The starting design is a helical minibinder of 93 residues that lies across the strands and neighbouring loops of its target, transcription elongation factor GreAB (possibly a single domain of it). All structures and binding outcomes here come from computational prediction, and none has been measured.

Target sequence: MTDRLKQDVDRLIDTDFQDVAALSAQLQTQFGPRQSQEAMVVRVGQGGALAGAALQRIELRSTQDAPSHATLVLDFSAPGPALEDVPWPDALLYPPRPDAAGSSAYWSLQRGQVTVILGLTKDQANLSFITISKQ

Starting binder sequence: HLLASYISREELFKIVFRLFYRLAQKNAPPDEIANVPVSRIAKAVRKFLDENYDELYSLIRSSKSFKEFEDKIKELLKDAVFDFLDYIREEQR

The two are predicted to dock like this:
């Protein structure tokens, strides 16, 4: 699981988020049409998986005037993949914020202009979500 | 000024929305922004536009380029972005 997670996420980091066909293949999803929500453009994926785990939400989001600066939002169906050790040695762990109810710990990874967030479940045993933001 | 004749309110909204969103992403954990409805972000941007309308158009008139204009808006936006982040966190309680 950890090696597969690293491979799949690293591949997404290297993928141009304007290449919707490549994203669809990697996420095992079919993205719907571009939807304008105010100044955001969103595509919603139907079905999908990452690292062998099912996804319940797949969104590709950008502002209308910056399509190359997109964010991929991936929410796992419960339970998400177990994560005993983060597979990137340079990832940073941030604790839950003590002043926010429902806050969760997360790992943060920076690769050039790409930021990856791996959100944890409350017991920190599983992944809850991943976001990948390209600048 | 030339910039004022080319920037409609709709175009200004899109520019300010982009800058607001990027500042929010940089200054909050991404899970906080990814889970906020886009309409909530738009509401905050409209509030900022309404509250700063005269100053924004003054910046348009005084700026020599879109880059200068955007840099000045980013400074004006900072307090509004942090207020927004505080607001969404309290609302999620």
């Amino acid at each position: 699981m950890t090696d597969r997670l690293k491979q799949d996420v690293d591949r997404l980091i290297d993928t141009d988020f304007q290449d919707v066909a490549a994203l669809s293949a990697q996420l095992q999803t079919q993205f719907g049409p571009r939807q304008s929500q105010e100044a955001m453009v969103v595509r919603v994926g139907q079905g999908g998986a990452l690292a062998g785990a099912a996804l319940q939400r797949i969104e590709l989001r950008s502002t209308q005037d910056a399509p190359s600066h997109a964010t991929l939002v991936l929410d796992f169906s419960a339970p998400g993949p177990a994560l005993e050790d983060v597979p990137w040695p340079d990832a940073l762990l941030y604790p839950p914020r003590p002043d926010a109810a429902g806050s969760s710990a997360y790992w943060s990874l920076q690769r050039g202009q790409v930021t990856v967030i791996l959100g944890l479940t409350k017991d920190q045993a599983n992944l809850s979500f991943i976001t990948i933001s390209k600048q | 000024h030339l910039l004022a004749s080319y920037i409609s309110r709709e175009e200004l909204f899109k520019i300010v929305f982009r800058l607001f969103y990027r500042l929010a992403q940089k200054n909050a954990p991404p899970d906080e922004i990814a889970n906020v409805p886009v309409s909530r972000i738009a509401k905050a941007v409209r509030k900022f536009l309404d509250e700063n309308y005269d100053e924004l158009y003054s910046l348009i008139r005084s700026s020599k380029s879109f880059k200068e204009f955007e840099d000045k808006i980013k400074e004006l936006l900072k307090d509004a972005v942090f207020d927004f982040l505080d607001y969404i966190r309290e609302e999620q309680r």

Residues belong to the binder unless marked as the target's. On helix 1, F17 and Y21 rest against target M40, and R18 forms a salt bridge with target D65. Helix 2 covers target V73, I117 and F129, while helix 3 meets target E38 through V38, A42 and R46. On helix 4, R89 lies near target R97 and D99.

The first variant replaces P with D at position 29, E with L at 32, I with V at 33 and R with A at 61, and it ranks about level with the start. D29 gives up proline's contact with target Y106, hydrogen bonds to target S103 and takes over from E32 the salt bridge to target R97. These changes may offset each other, and the other two positions contribute little contact. The starting design is kept.

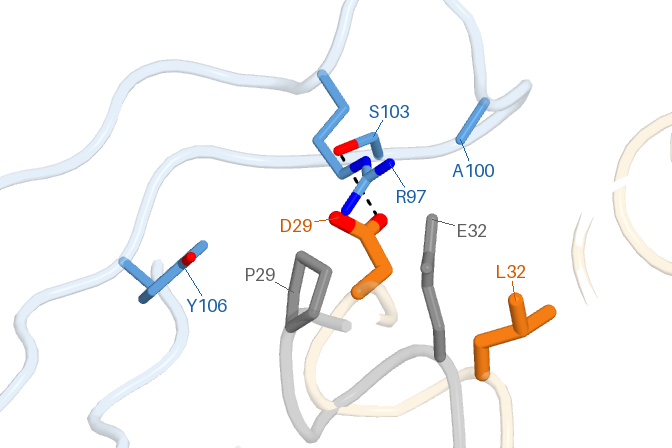
P to D at 29 and E to L at 32 near target R97, S103 and Y106, with old side chains gray, new ones orange and target residues blue. Only one of the repeated predictions is pictured each time, with dashes for its possible hydrogen bonds; the description keeps to bonds found in a majority of the models.

With F to I at position 17 and R to D at 46, the design ranks lower and cannot be placed reliably on the target. F17 had covered target A39, M40 and T63, and R46 had paired with target E38. A smaller side chain and a reversed charge could each be responsible.

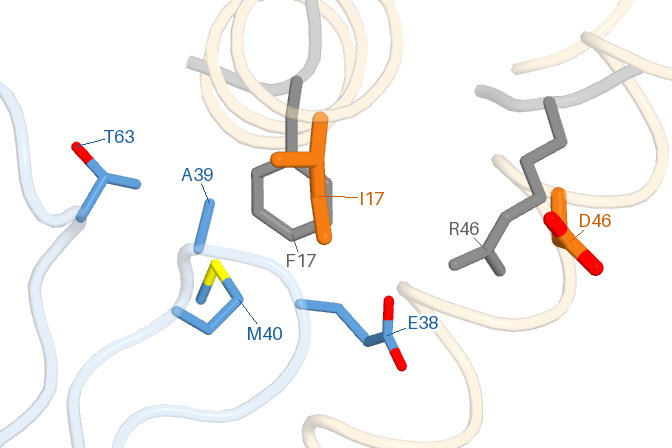
F to I at 17 and R to D at 46, with target E38, A39, M40 and T63.

Combining K to Y at position 14, Y to R at 21, V to I at 36 and R to P at 93 gives weaker predicted binding and an uncertain placement. K14 and V36 only grazed the target. Likelier causes are putting a charge where Y21 lay on target M40, or removing R93's hydrogen bond to the backbone of target D99.

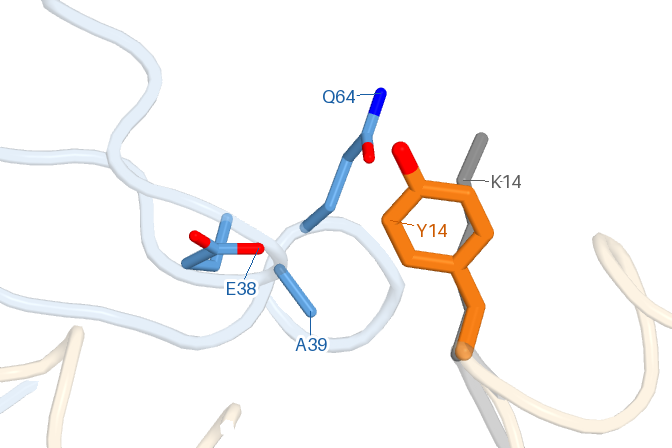
K to Y at 14 beside target E38, A39 and Q64, with the variant overlaid on the earlier pose.

R to E at position 22, on its own, makes the modelled interaction stronger. Arginine merely rested against target H69, whereas glutamate hydrogen bonds to it and reaches target Q135. Nearby R18 gains contact with target A66 and H69, although F17 leaves target T63. A carboxylate probably suits the histidine better, and E22 is carried forward.

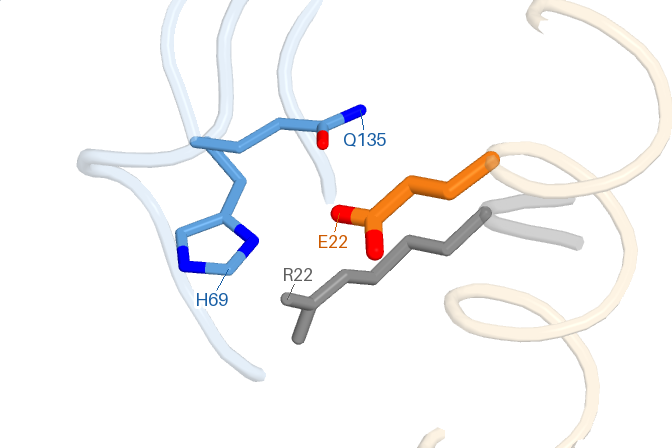
R to E at 22, with target H69 and Q135.

A variant with E to L at position 22 and P to G at 30 ranks far lower than the best design so far, with no dependable binding mode. Leucine cannot keep the hydrogen bond to target H69. Glycine removes the ring that sat among target Y106, I117 and F129, and may also loosen the start of helix 2.

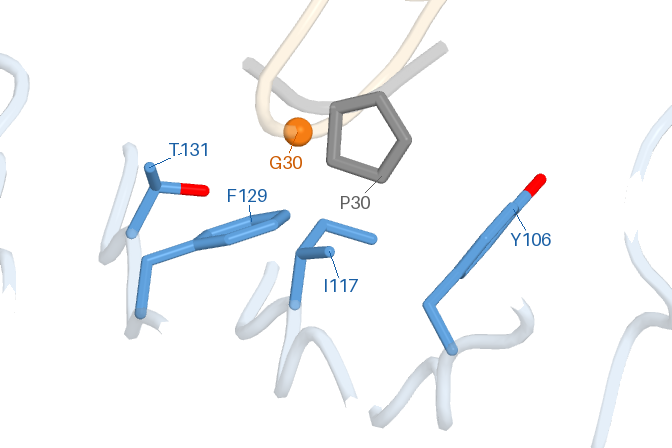
P to G at 30, with target Y106, I117, F129 and T131.

F to Y at position 17 together with R to F at 46 is predicted to bind much more weakly. The placement is uncertain, but tyrosine would bring a hydroxyl to the nonpolar target A39 and M40, and phenylalanine cannot form the salt bridge to target E38.

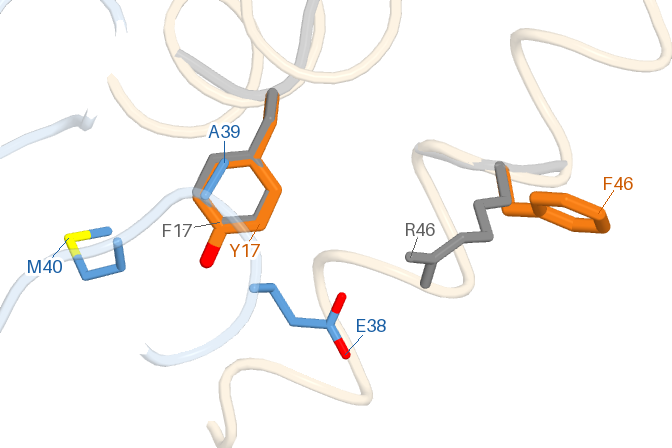
F to Y at 17 and R to F at 46 by target E38, A39 and M40, overlaid on the earlier pose.

After F to I at position 13, F to Y at 17, R to T at 18 and V to K at 38, the ranking falls sharply and no reliable complex emerges. F13, F17 and V38 had together covered target residues 37 to 40, and threonine cannot reproduce R18's salt bridge to target D65. No single replacement can be blamed.

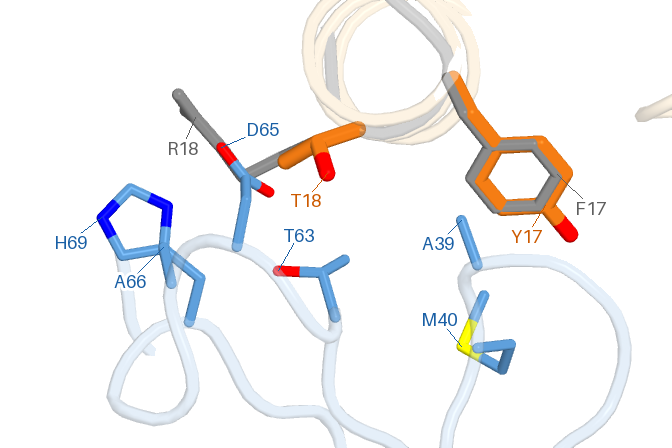
R to T at 18 and F to Y at 17 by target A39, M40, T63, D65, A66 and H69, overlaid on the earlier pose.

The single replacement N to Q at position 35 weakens the modelled interaction. Asparagine hydrogen bonds to target R57, which glutamine only brushes. Both carry an amide, so the extra length probably puts it out of position.

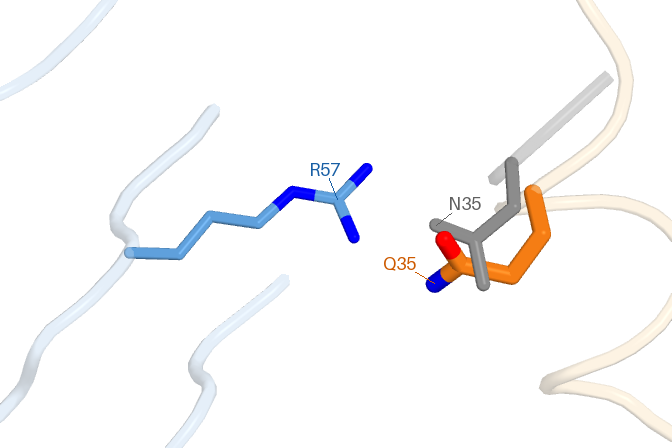
N to Q at 35, with target R57.

E to D at position 22 with N to H at 27 ranks lower. The shorter aspartate still bonds to target H69 but no longer reaches target Q135, and position 27 loses a backbone hydrogen bond to target R97. Either loss could matter.

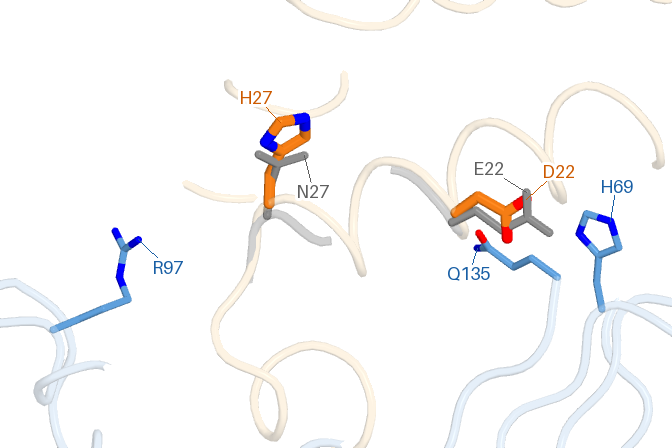
E to D at 22 and N to H at 27, with target H69, R97 and Q135.

When R to L at position 18 accompanies D to E at 31, predicted binding is much weaker and the placement doubtful. D31 had touched target F129, and its replacement keeps the charge. The likelier cost is losing R18, which spanned target T63, A66 and H69 while pairing with target D65.

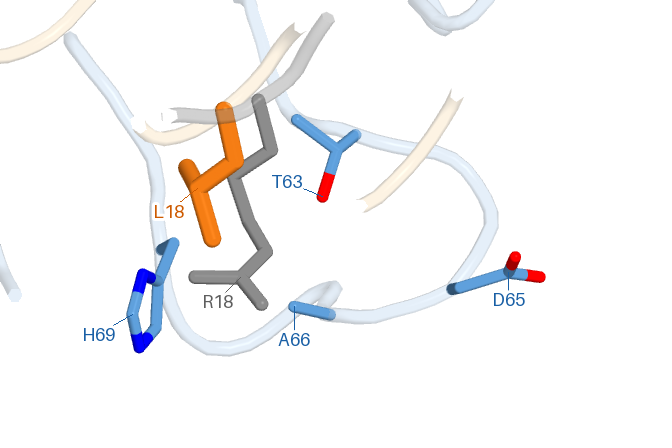
R to L at 18, with target T63, D65, A66 and H69.

With A to I at position 34 and R to E at 89, the modelled interaction gets much stronger. I34 keeps the backbone hydrogen bonds to target R57 and R61 and extends the packing from target V73 to F129 and T131. Position 89 trades its salt bridge with target D99 for one with target R97, formerly a like-charged neighbour. Y21 also gains a hydrogen bond to target R61. Fuller packing and better charge pairing may both help, and both replacements are kept.

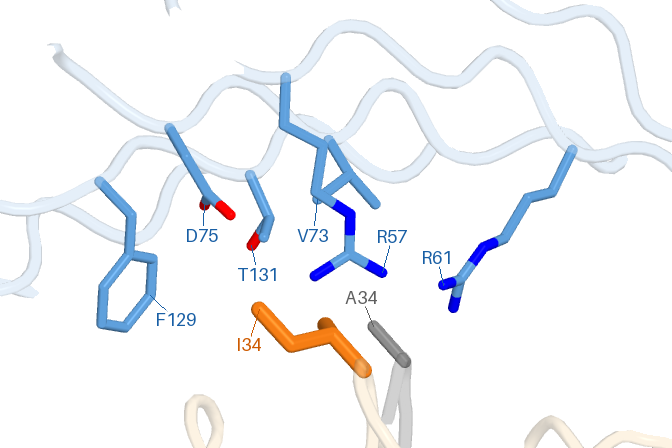
A to I at 34, with target R57, R61, V73, D75, F129 and T131.

F to S at position 13, V to I at 38, A to P at 42 and E to S at 89 together rank far lower, without a trustworthy placement. The serines remove a ring from target A39 and a charge from target R97. Beside target E38, isoleucine may crowd the interface and proline may distort helix 3.

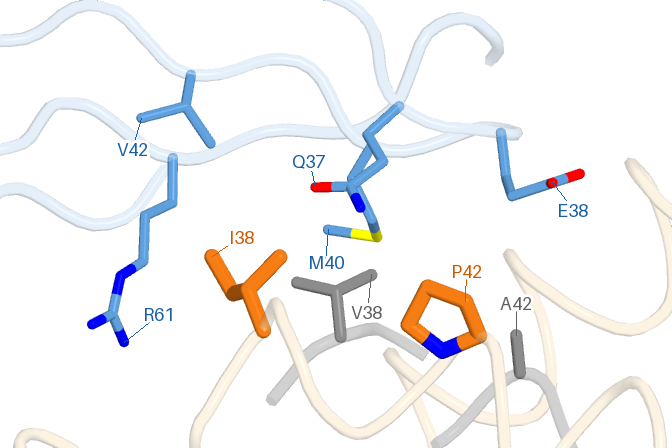
V to I at 38 and A to P at 42, with target Q37, E38, M40, V42 and R61.

A variant carrying D to I at position 31, I to N at 34, A to S at 42 and R to Y at 46 is predicted to bind far more weakly, in no well-defined orientation. Polar asparagine seems a poor match for target V73 and F129. The other replacements alter contacts with target F129 and E38, including the R46 salt bridge.

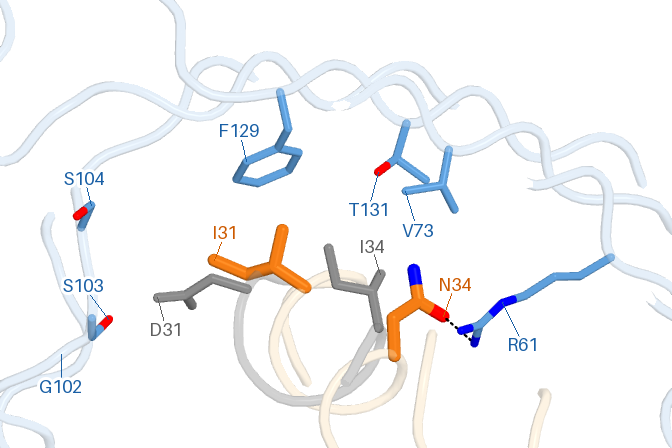
I to N at 34 and D to I at 31, with target R61, V73, S104, F129 and T131.

I to T at position 33 plus R to I at 46 weakens the modelled interaction greatly and leaves the placement unresolved. I33 hardly met target R61, so the lost salt bridge to target E38 is the more evident cause, though threonine could also disturb the binder's fold.

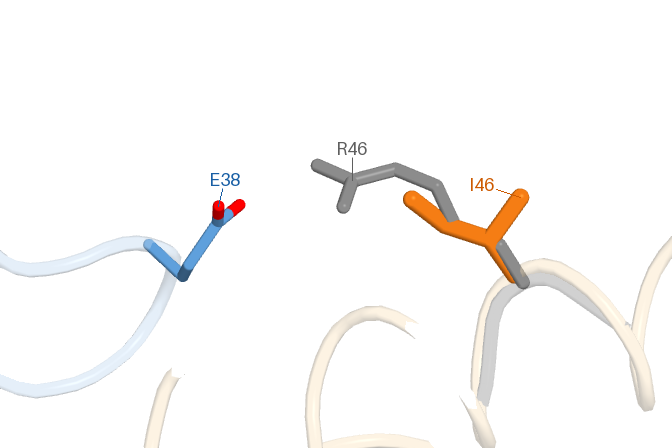
R to I at 46 beside target E38, overlaid on the earlier pose.

With H to N at position 1, D to E at 31, K to D at 47 and R to Q at 93, the design is predicted to bind more tightly. The longer E31 stays on target F129 and adds a hydrogen bond to the backbone of target S104. Positions 1 and 47 make no lasting contact, and Q93 only skims target D99. E31 is the plausible contributor, which also points to R18 in the earlier paired replacement. All four are carried forward.

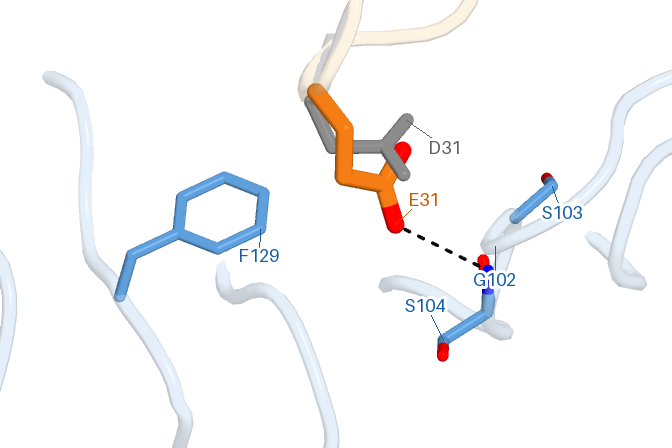
D to E at 31, with target G102, S103, S104 and F129.

L to V at position 3 with Q to L at 25 ranks far lower. Position 3 stays clear of the target, but Q25 had hydrogen bonded to target T71 and S133, whose hydroxyls leucine cannot satisfy. That probably accounts for the drop, although contacts also shift elsewhere.

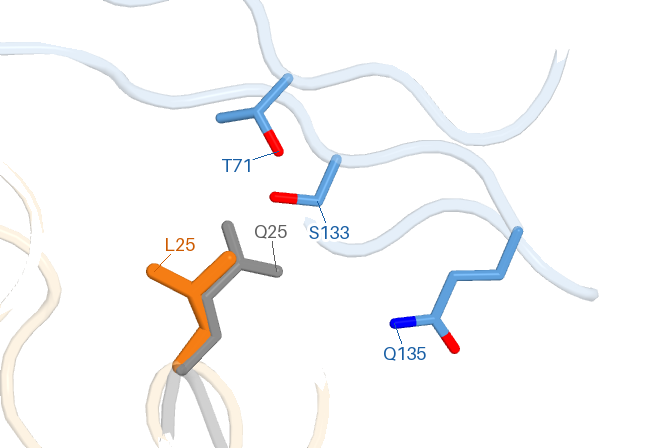
Q to L at 25, with target T71, S133 and Q135.

Predicted binding is much weaker after R to D at position 18, E to Y at 22, A to N at 42 and Q to L at 92, and the placement is unreliable. Aspartate would face the like-charged target D65, tyrosine removes the carboxylate from target H69, and asparagine may crowd target E38. Q92 had little more than a passing contact with target A101.

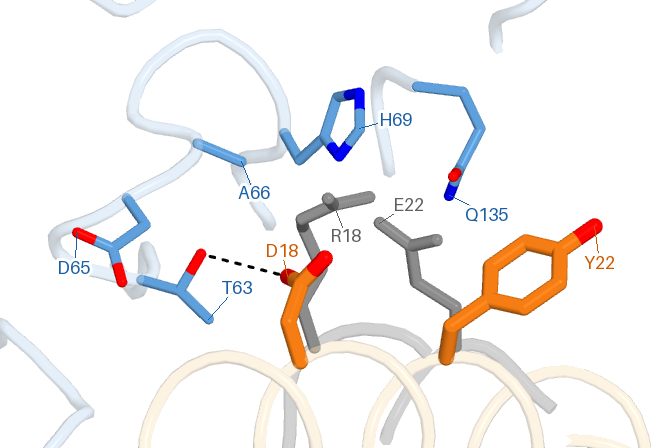
R to D at 18 and E to Y at 22, with target T63, D65, A66, H69 and Q135.

E to L at position 91 alone ranks lower. Neither side chain holds a contact with the target, so any effect is presumably indirect. Among other shifts, Q25 loses its hydrogen bond to target S133 and I34 its backbone bond to target R57.

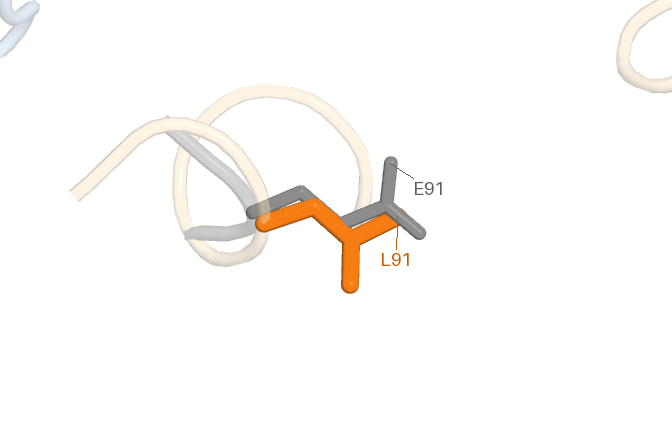
E to L at 91, with no target residue near enough to draw.

The best design overall carries N1, E22, E31, I34, D47, E89 and Q93. It ranks far higher than the start, and its interface is predicted with confidence.

Final binder sequence: NLLASYISREELFKIVFRLFYELAQKNAPPEEIINVPVSRIAKAVRDFLDENYDELYSLIRSSKSFKEFEDKIKELLKDAVFDFLDYIEEEQQ

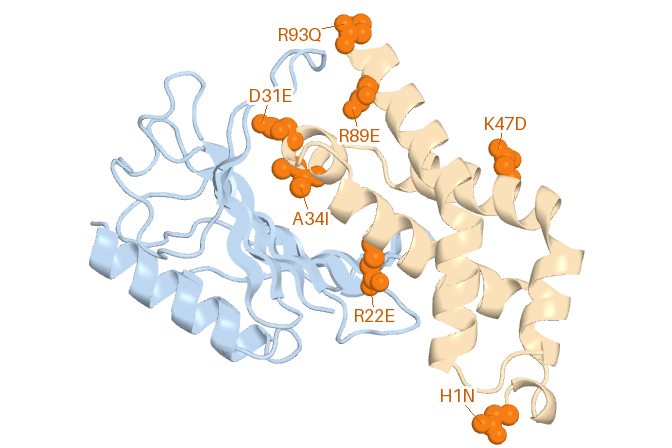
The final complex, with the target pale blue, the binder pale orange and changed side chains as orange spheres.

For this target, the predictions favor nonpolar side chains on two patches: F13, F17, Y21 and V38 around target A39 and M40, and P30 and I34 on the surface formed by target V73, Y106, I117 and F129. Around these they favor complementary charges, with R18 facing target D65, R46 facing target E38 and E89 facing target R97. Hydrogen bonds call for polar side chains of suitable length: E22 for target H69, Q25 for target T71 and S133, E31 for the target S104 backbone and N35 for target R57.

The predictions argue against hydrophobic replacements at 18, 22, 25 and 46, lengthening N35, giving up the nonpolar packing, and placing proline within helix 3. Even a position away from the interface, such as 91, can matter. The evidence is most direct for E22, N35 and E91, each examined by a single replacement, while the other preferences are inferred from combined changes.